# Side chain changes in a minibinder against a BTB domain

The starting design is a helical minibinder of 93 residues with no reliably predicted way of sitting on its target. That target is the BTB domain of BTB/POZ domain-containing adapter for CUL3-mediated RhoA degradation protein 2, from Xenopus laevis.

Target sequence: KYIRLNVGGCLYYTTVQVLTRHDTMLKAMFSGRMEVLTDKEGWILIDRCGKHFGSILNYLRDDTIALPK

Starting design: SKEENREELLEFFKLLSIFMFVDPEGGSSFSDFLSLLSGGKPKSKSQRKLKKAYESFESEVDEILENLDDDMSDEEFNQKLLNAIKKSKKKLQ

The predicted pose of the binder on its target:
Amino acid sequence: KYIRLNVGGCLYYTTVQVLTRHDTMLKAMFSGRMEVLTDKEGWILIDRCGKHFGSILNYLRDDTIALPK
Amino acid sequence: SKEENREELLEFFKLLSIFMFVDPEGGSSFSDFLSLLSGGKPKSKSQRKLKKAYESFESEVDEILENLDDDMSDEEFNQKLLNAIKKSKKKLQ
Repeated sequence: KYIRLNVGGCLYYTTVQVLTRHDTMLKAMFSGRMEVLTDKEGWILIDRCGKHFGSILNYLRDDTIALPK
Repeated sequence: SKEENREELLEFFKLLSIFMFVDPEGGSSFSDFLSLLSGGKPKSKSQRKLKKAYESFESEVDEILENLDDDMSDEEFNQKLLNAIKKSKKKLQ
């Protein structure tokens, strides 16, 4: 099941499995231990620049960090 | 250019630090957590550890950027960054 993230206006789809792979703030947000803002359509709102958020998701998937280009 | 890459890397590092360092006590608002990373006063033992981990990561990142050169491979950069993350996360223990 996909989770919908709106990070500073940049839209991302991911899975609970990716978000909980590492002990990060993202895991806490989706485990119910942190309050999150969600709009009516189900997008979870993260009020930060989302320009490089895709690279963070890739790190959660692969344990490697590619240089942003 | 190197200067464009540096600015992009700084943006990336800021975002990474926000999400990599979990508040172990939980229940804090997202804005409280961001305030702490922006220099706010820690209110608990866990928040003090979190602030120390963030400061350590900033120092590691600054060193990586100061020593960045055109010959550094993506693999070398990745290893340096992962080591910085590991070192900084030890401050949370």

All structures and effects on binding described here are computed, not measured. Each round mutates the binder and compares it with the running best, and mutations carry forward only when the variant ranks better.

## Round 1: F12D+N78L

Q: Phe12 in helix 1 becomes aspartate and Asn78 in helix 4 becomes leucine. Neither has a known target partner. How does the variant fare?

A: It ranks worse. Its position on the target is also uncertain, so contacts cannot explain why.

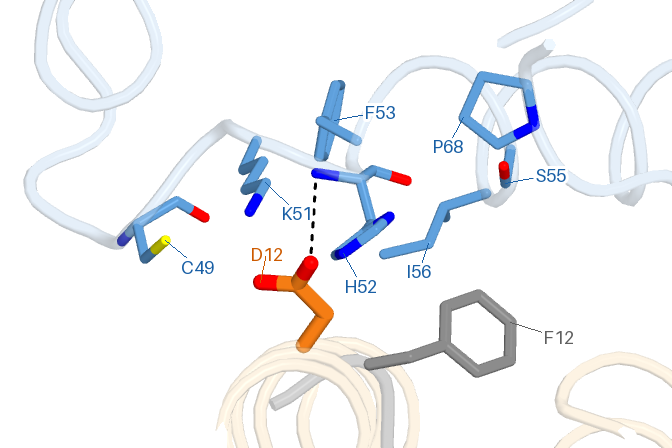
F12D, with the old side chain in gray, the new one in orange and target residues, including His52, Ser55 and Ile56, in blue. Dashes in these pictures mark polar contacts in a single prediction; the discussion ignores those that don't recur across predictions.

## Round 2: L9F+I85Q

Q: What happens when Leu9 in helix 1 becomes aromatic and Ile85 in helix 4 becomes polar, neither having established contacts?

A: The pair is expected to hurt. No dependable binding mode emerges, leaving the cause open.

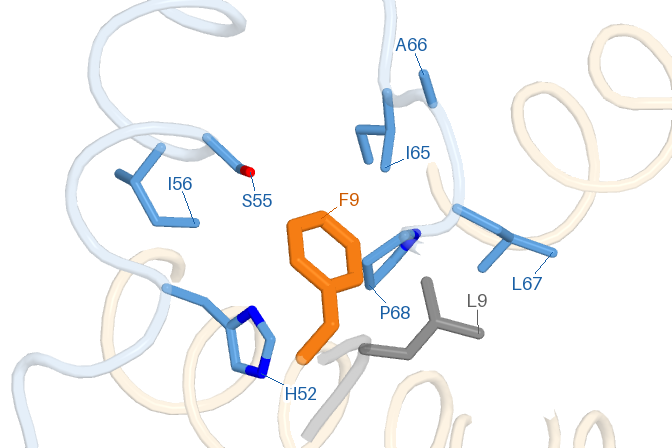
L9F near target Ile65, Leu67 and Pro68, with the old binder laid onto the new pose.

## Round 3: F19D+G26Y

Q: Aspartate replaces Phe19 in helix 1, and tyrosine replaces the loop residue Gly26, both without defined contacts. What follows?

A: This variant ranks worse, with no trustworthy interface to interpret.

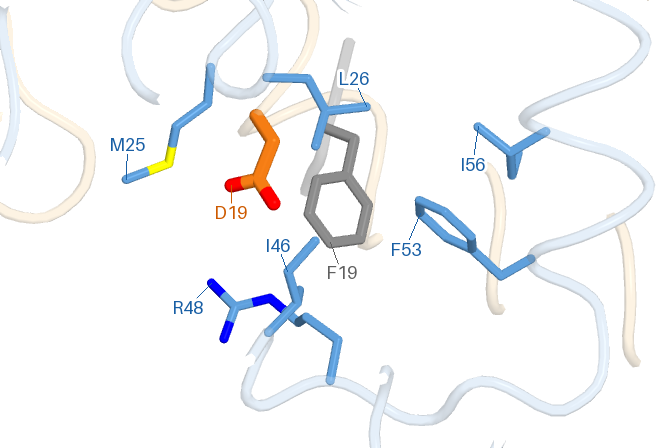
F19D beside target Met25, Leu26, Ile46 and Phe53.

## Round 4: L34E

Q: Leu34 in helix 2 has no assigned partner. What does a negatively charged glutamate do here?

A: The ranking is about level, so the starting design stays. Glu34 lies against target Arg48 and forms a salt bridge, but this pairing brings no clear predicted gain.

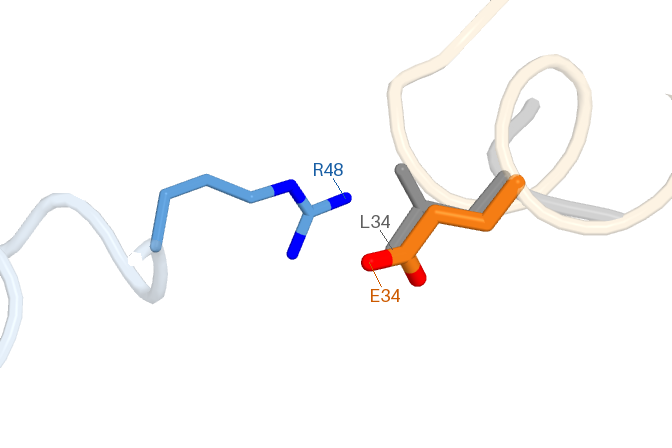
L34E and target Arg48, with the old binder laid onto the new pose.

## Round 5: G27F+N78A

Q: The loop residue Gly27 becomes phenylalanine, and Asn78 in helix 4 becomes alanine. Neither has settled contacts. What is the effect?

A: The variant ranks far better and becomes the running best. Phe27 only grazes target Arg33 and Met34, and Ala78 brushes target Ile65 and Leu67, too little to explain the gain. Replacing glycine may stiffen the loop, and alanine may steady the helix, but their contributions cannot be separated.

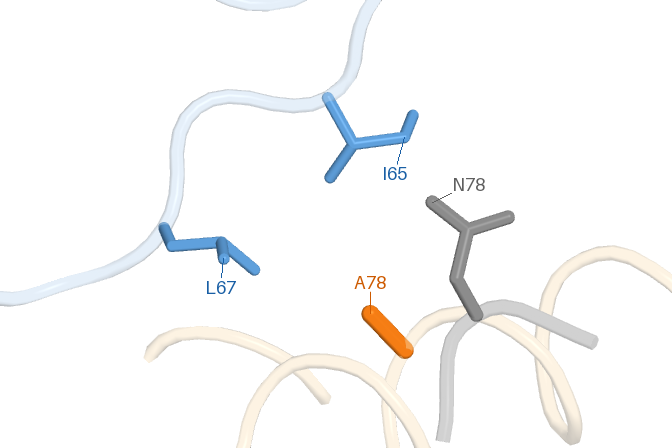
N78A near target Ile65 and Leu67, with the old binder laid onto the new pose.

## Round 6: F12Y

Q: Phe12 in helix 1 rests against target His52, Ser55, Ile56 and Ile65. What comes of adding a hydroxyl to its ring?

A: The mutation is expected to hurt. Tyr12 loses target Ile65, although other contacts appear, including a hydrogen bond from binder Glu8 to target His52. The hydroxyl probably fits poorly in this partly nonpolar site and shifts the ring.

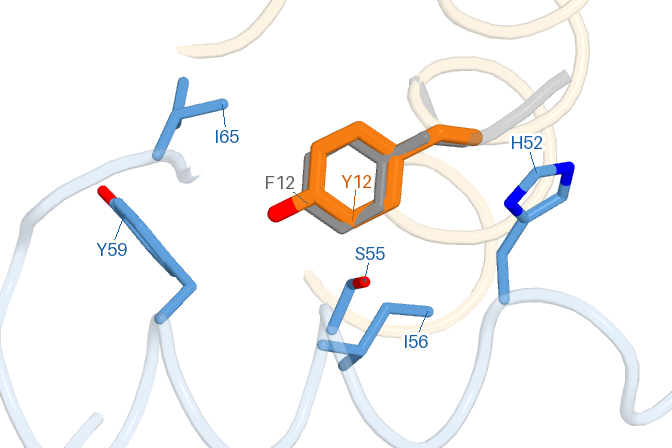
F12Y among target His52, Ser55, Ile56 and Ile65.

## Round 7: F19D+K86L

Q: Phe19 touches target Met25, Leu26, Ile46, Phe53 and Ile56, with a backbone hydrogen bond to Met25. Binder Lys86 in helix 4 skims target Tyr59. What if they become aspartate and leucine?

A: The design ranks far worse and can no longer be placed reliably. The likeliest cause is a charge entering a hydrophobic pocket, though K86L may contribute.

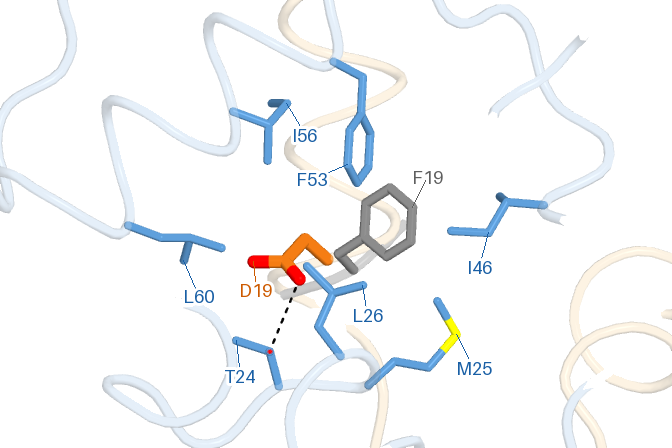
F19D among target Met25, Leu26, Ile46, Phe53 and Ile56.

## Round 8: L15E

Q: Leu15 in helix 1 contacts target Arg48, His52 and Ile56. How does glutamate compare?

A: It ranks better and joins the running best. Glu15 trades those contacts for a salt bridge with target Arg48. Binder Phe19 now reaches that arginine too, and binder Met20 meets target Tyr59. A complementary charge seems to suit the edge of the hydrophobic patch better than leucine does.

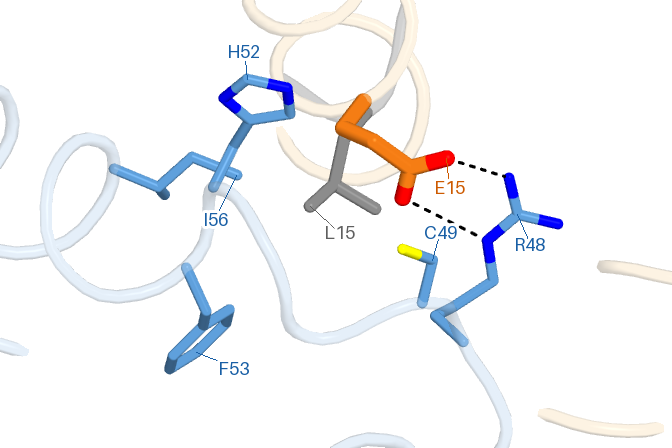
L15E near target Arg48, His52 and Ile56.

## Round 9: N5V+F12M

Q: In helix 1, Asn5 touches target Pro68, and Phe12 touches target His52, Ser55, Ile56 and Ile65. How do valine and methionine do in their places?

A: Together they are expected to hurt greatly. Val5 keeps its contact, but Met12 loses target Ile56, and gains around target Leu67 and Pro68 do not compensate. A flexible chain may fill the site less well than a flat ring, and valine may also weaken the helix.

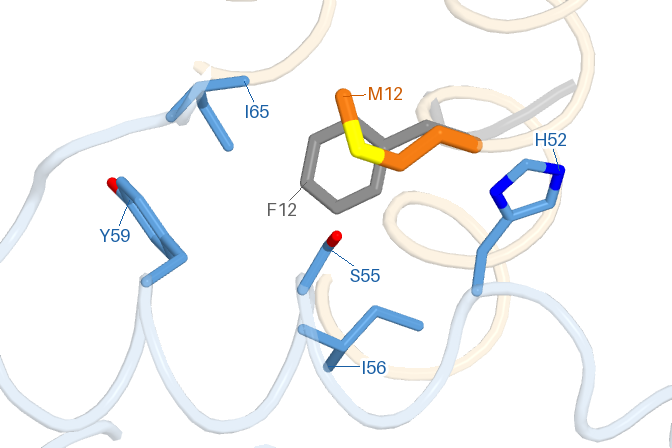
F12M beside target His52, Ser55, Ile56 and Ile65.

## Round 10: L9E+D23F

Q: Leu9 leans on target Pro68, while binder Asp23, in a loop, has no lasting contact. What if they become glutamate and phenylalanine?

A: The result ranks worse. Glu9 meets target Leu67 instead, binder Asn5 loses target Pro68, and Phe23 finds no steady partner. A charge beside nonpolar residues and an unpartnered ring could each carry a cost.

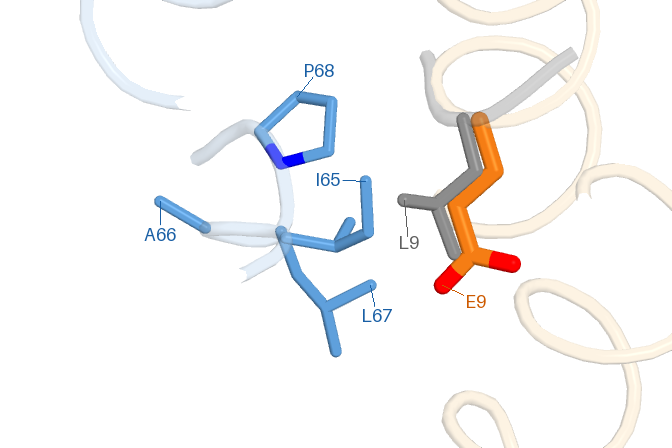
L9E near target Ile65, Ala66, Leu67 and Pro68.

## Round 11: F19S

Q: Phe19 nestles among target Leu26, Ile46, Arg48, Phe53 and Ile56, its backbone hydrogen-bonded to target Met25. What does a small, polar serine do?

A: Serine is expected to hurt. The backbone bond survives, but of the other partners only Leu26 remains, and binder Phe30 exchanges target Arg48 for Met34. This suggests that the ring's filling of the pocket matters beyond the backbone bond.

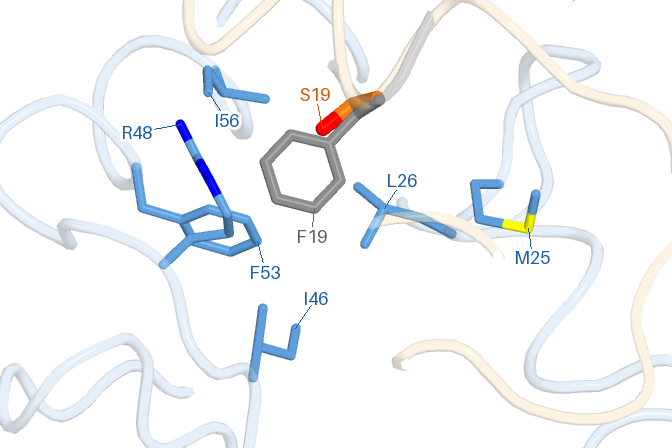
F19S among target Met25, Leu26, Ile46 and Phe53.

## Round 12: E8F+I18D

Q: In helix 1, Glu8 forms a salt bridge with target Lys51 and touches target His52, while Ile18 lies against target Arg48. What follows from phenylalanine at 8 and aspartate at 18?

A: The variant ranks far worse, and its placement becomes uncertain. Removing the salt bridge may be responsible, as may putting aspartate, a poor helix former, into helix 1.

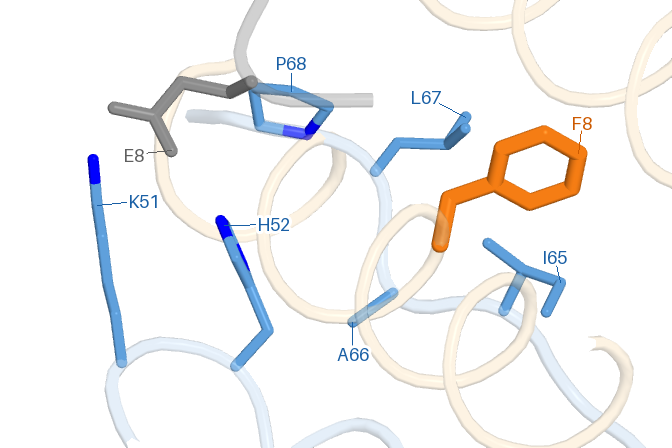
E8F near target Lys51 and His52, with the variant laid onto the earlier design's pose.

## Round 13: L9V+L16M

Q: Leu9 contacts target Pro68, and Leu16, further along helix 1, contacts target Ile56 and Tyr59. How do valine and methionine, also hydrophobic, compare?

A: They rank worse. Met16 keeps both partners and binder Met20 gains target Thr24, but Val9 moves to target Leu67 and binder Asn5 loses target Pro68. Releasing that proline may be the cost, though neither mutation is tested alone.

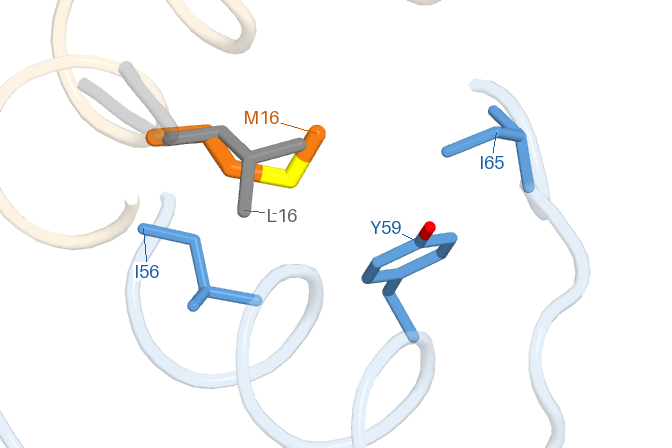
L16M beside target Ile56, Tyr59 and Ile65.

## Round 14: L9P+F30L

Q: Leu9, against target Pro68, becomes proline. Phe30 in helix 2, against target Met25, Met29, Ile46 and Arg48, becomes leucine. What is the outcome?

A: A far worse ranking follows. Pro9 hardly reaches target Leu67, binder Asn5 loses target Pro68, and Leu30 keeps only target Met25 and Ile46. Proline lacks the backbone hydrogen that a helix uses, so distortion of helix 1 is a plausible cause.

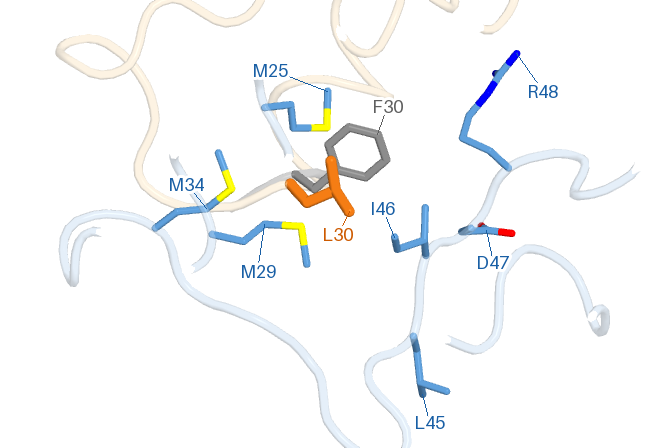
F30L near target Met25, Met29, Ile46 and Arg48.

## Round 15: E75H

Q: Glu75 in helix 4 rests on target Leu67. What does histidine change?

A: The ranking is essentially unchanged, and Glu75 stays. His75 makes only glancing contact with that leucine, suggesting that this contact contributes little.

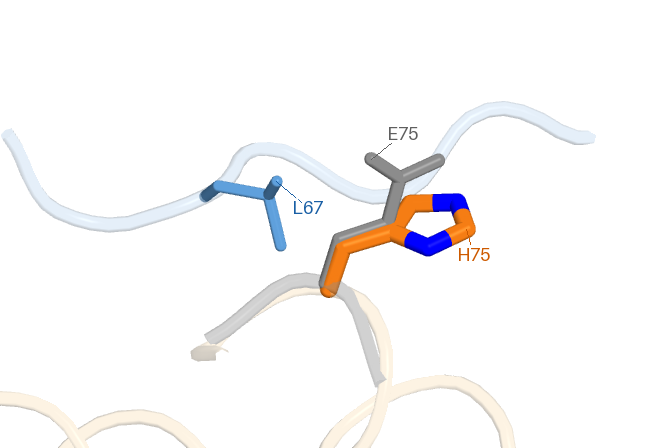
E75H beside target Leu67.

## Round 16: L16V

Q: Leu16 spans target Ile56 and Tyr59. What happens with the shorter valine?

A: It is expected to hurt substantially. Val16 loses target Tyr59, and binder Asn5, Glu11 and Phe12 each lose a contact, while new ones form around target Thr24, Met25 and Ala28. Valine's shorter reach and branching near the backbone probably change how all of helix 1 sits.

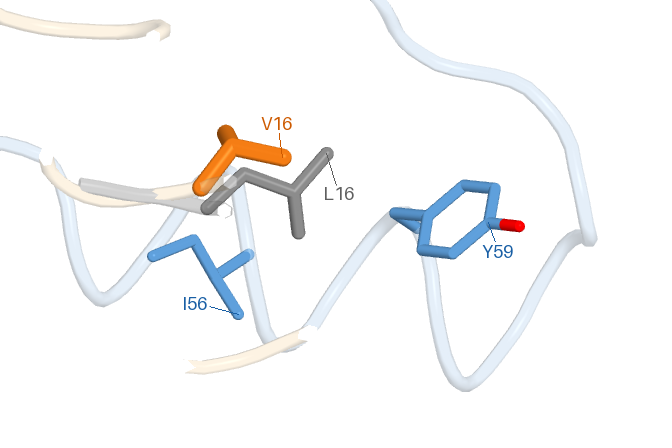
L16V beside target Ile56 and Tyr59.

## Round 17: F30L+F33Y

Q: In helix 2, Phe30 touches target Met25, Met29, Ile46 and Arg48, and Phe33 touches target Met25. What if they become leucine and tyrosine?

A: The pair is expected to help, and both enter the running best. Leu30 contacts target Ile46 and makes a backbone hydrogen bond with target Glu35, while Tyr33 stays on target Met25. Binder Ser29 also meets target Glu35, and binder Ser38 hydrogen-bonds to target Arg48. The smaller leucine may let the backbone settle closer, though tyrosine may share the credit. This also points toward proline as the problem in round 14.

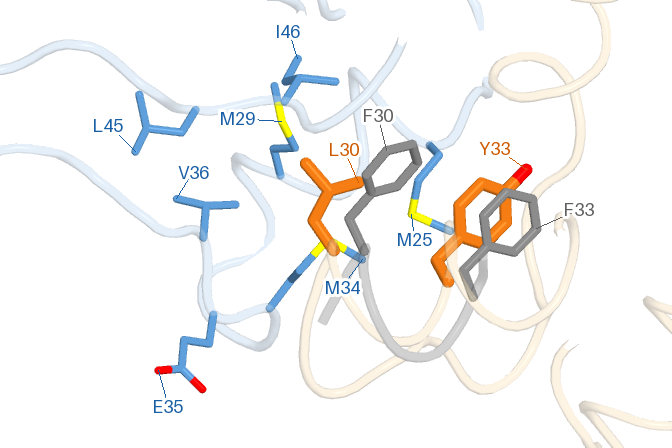
F30L+F33Y near target Met25, Glu35 and Ile46.

## Round 18: Y33M

Q: Tyr33 lies against target Met25. How does methionine fare in its place?

A: It ranks worse. Met33 keeps the contact and binder Leu30 now shares it, but binder Ile18, Met20 and Ser29 lose target Arg48, Tyr59 and Glu35, respectively. The rigid ring may help hold the wider interface in position.

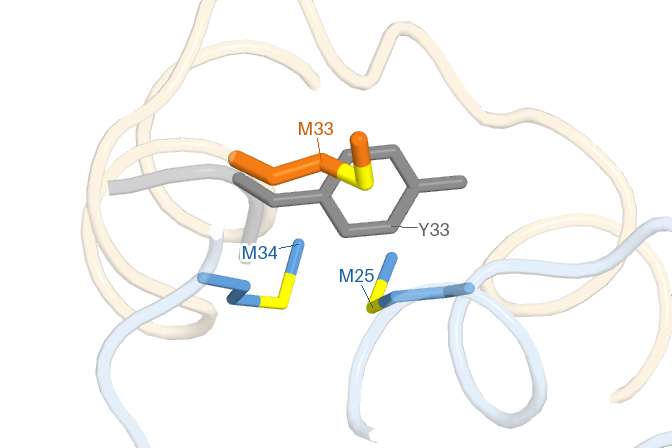
Y33M near target Met25 and Met34.

## Round 19: K89L

Q: Lys89 in helix 4 hydrogen-bonds to the backbone of target Asp23. What is the effect of leucine?

A: Leucine is expected to hurt. It makes no persistent target contact, and binder Ser29 loses target Glu35. Its side chain cannot donate a hydrogen bond, which likely explains the drop.

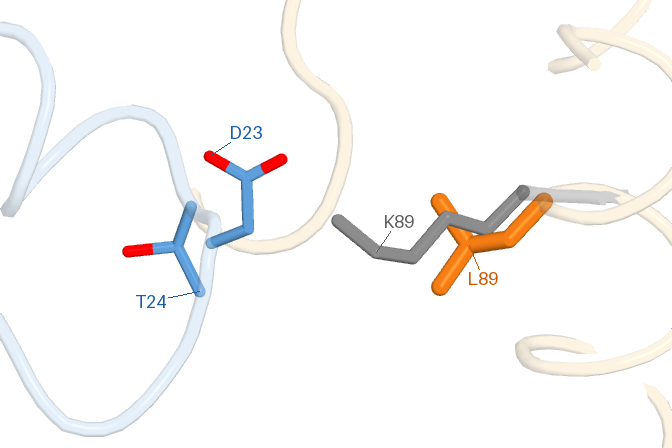
K89L near target Asp23 and Thr24.

## The overall best design and what this target wants

The overall best comes from round 17. It carries L15E+G27F+F30L+F33Y+N78A and ranks far better than the start, with a confidently predicted interface.

Final design: SKEENREELLEFFKELSIFMFVDPEGFSSLSDYLSLLSGGKPKSKSQRKLKKAYESFESEVDEILENLDDDMSDEEFAQKLLNAIKKSKKKLQ

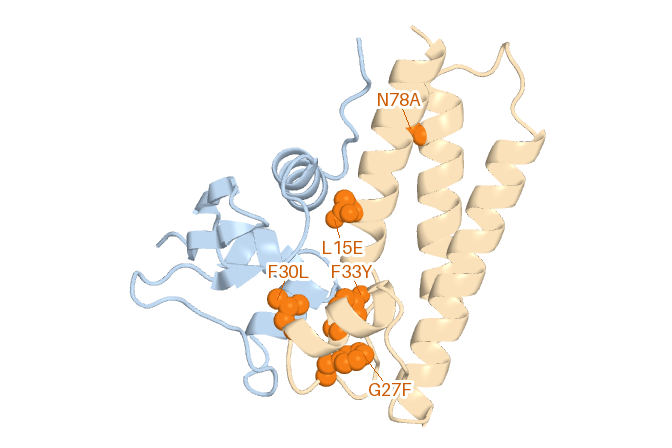
The whole final complex, with the target in pale blue, the binder in pale orange and side chains that differ from the start as orange spheres.

The predictions favor a hydrophobic face on helix 1. Phe19 fills the pocket around target Leu26, Ile46 and Phe53, Phe12 covers target His52, Ile56 and Ile65, and Leu16 reaches target Ile56 and Tyr59. Leu9 meets target Pro68, though its evidence comes only from paired mutations. Beside this face, acidic side chains are favored: Glu15 pairs with target Arg48, and Glu8 and Glu11 pair with target Lys51.

Beyond helix 1, the predictions favor Leu30 with Tyr33, and Phe27 with Ala78, each introduced as a pair. Both rings rest on target Met25, and the backbones of binder Ser28 and Leu30 hydrogen-bond to that of target Glu35. Lys89 supplies a donor for the backbone of target Asp23.

The predictions argue against small or charged residues at binder position 19, tyrosine at 12, valine at 16, methionine at 33, leucine at 89 and, probably, proline within helix 1. Even conservative swaps can rank worse here, so a side chain's shape deserves as much attention as its chemical class.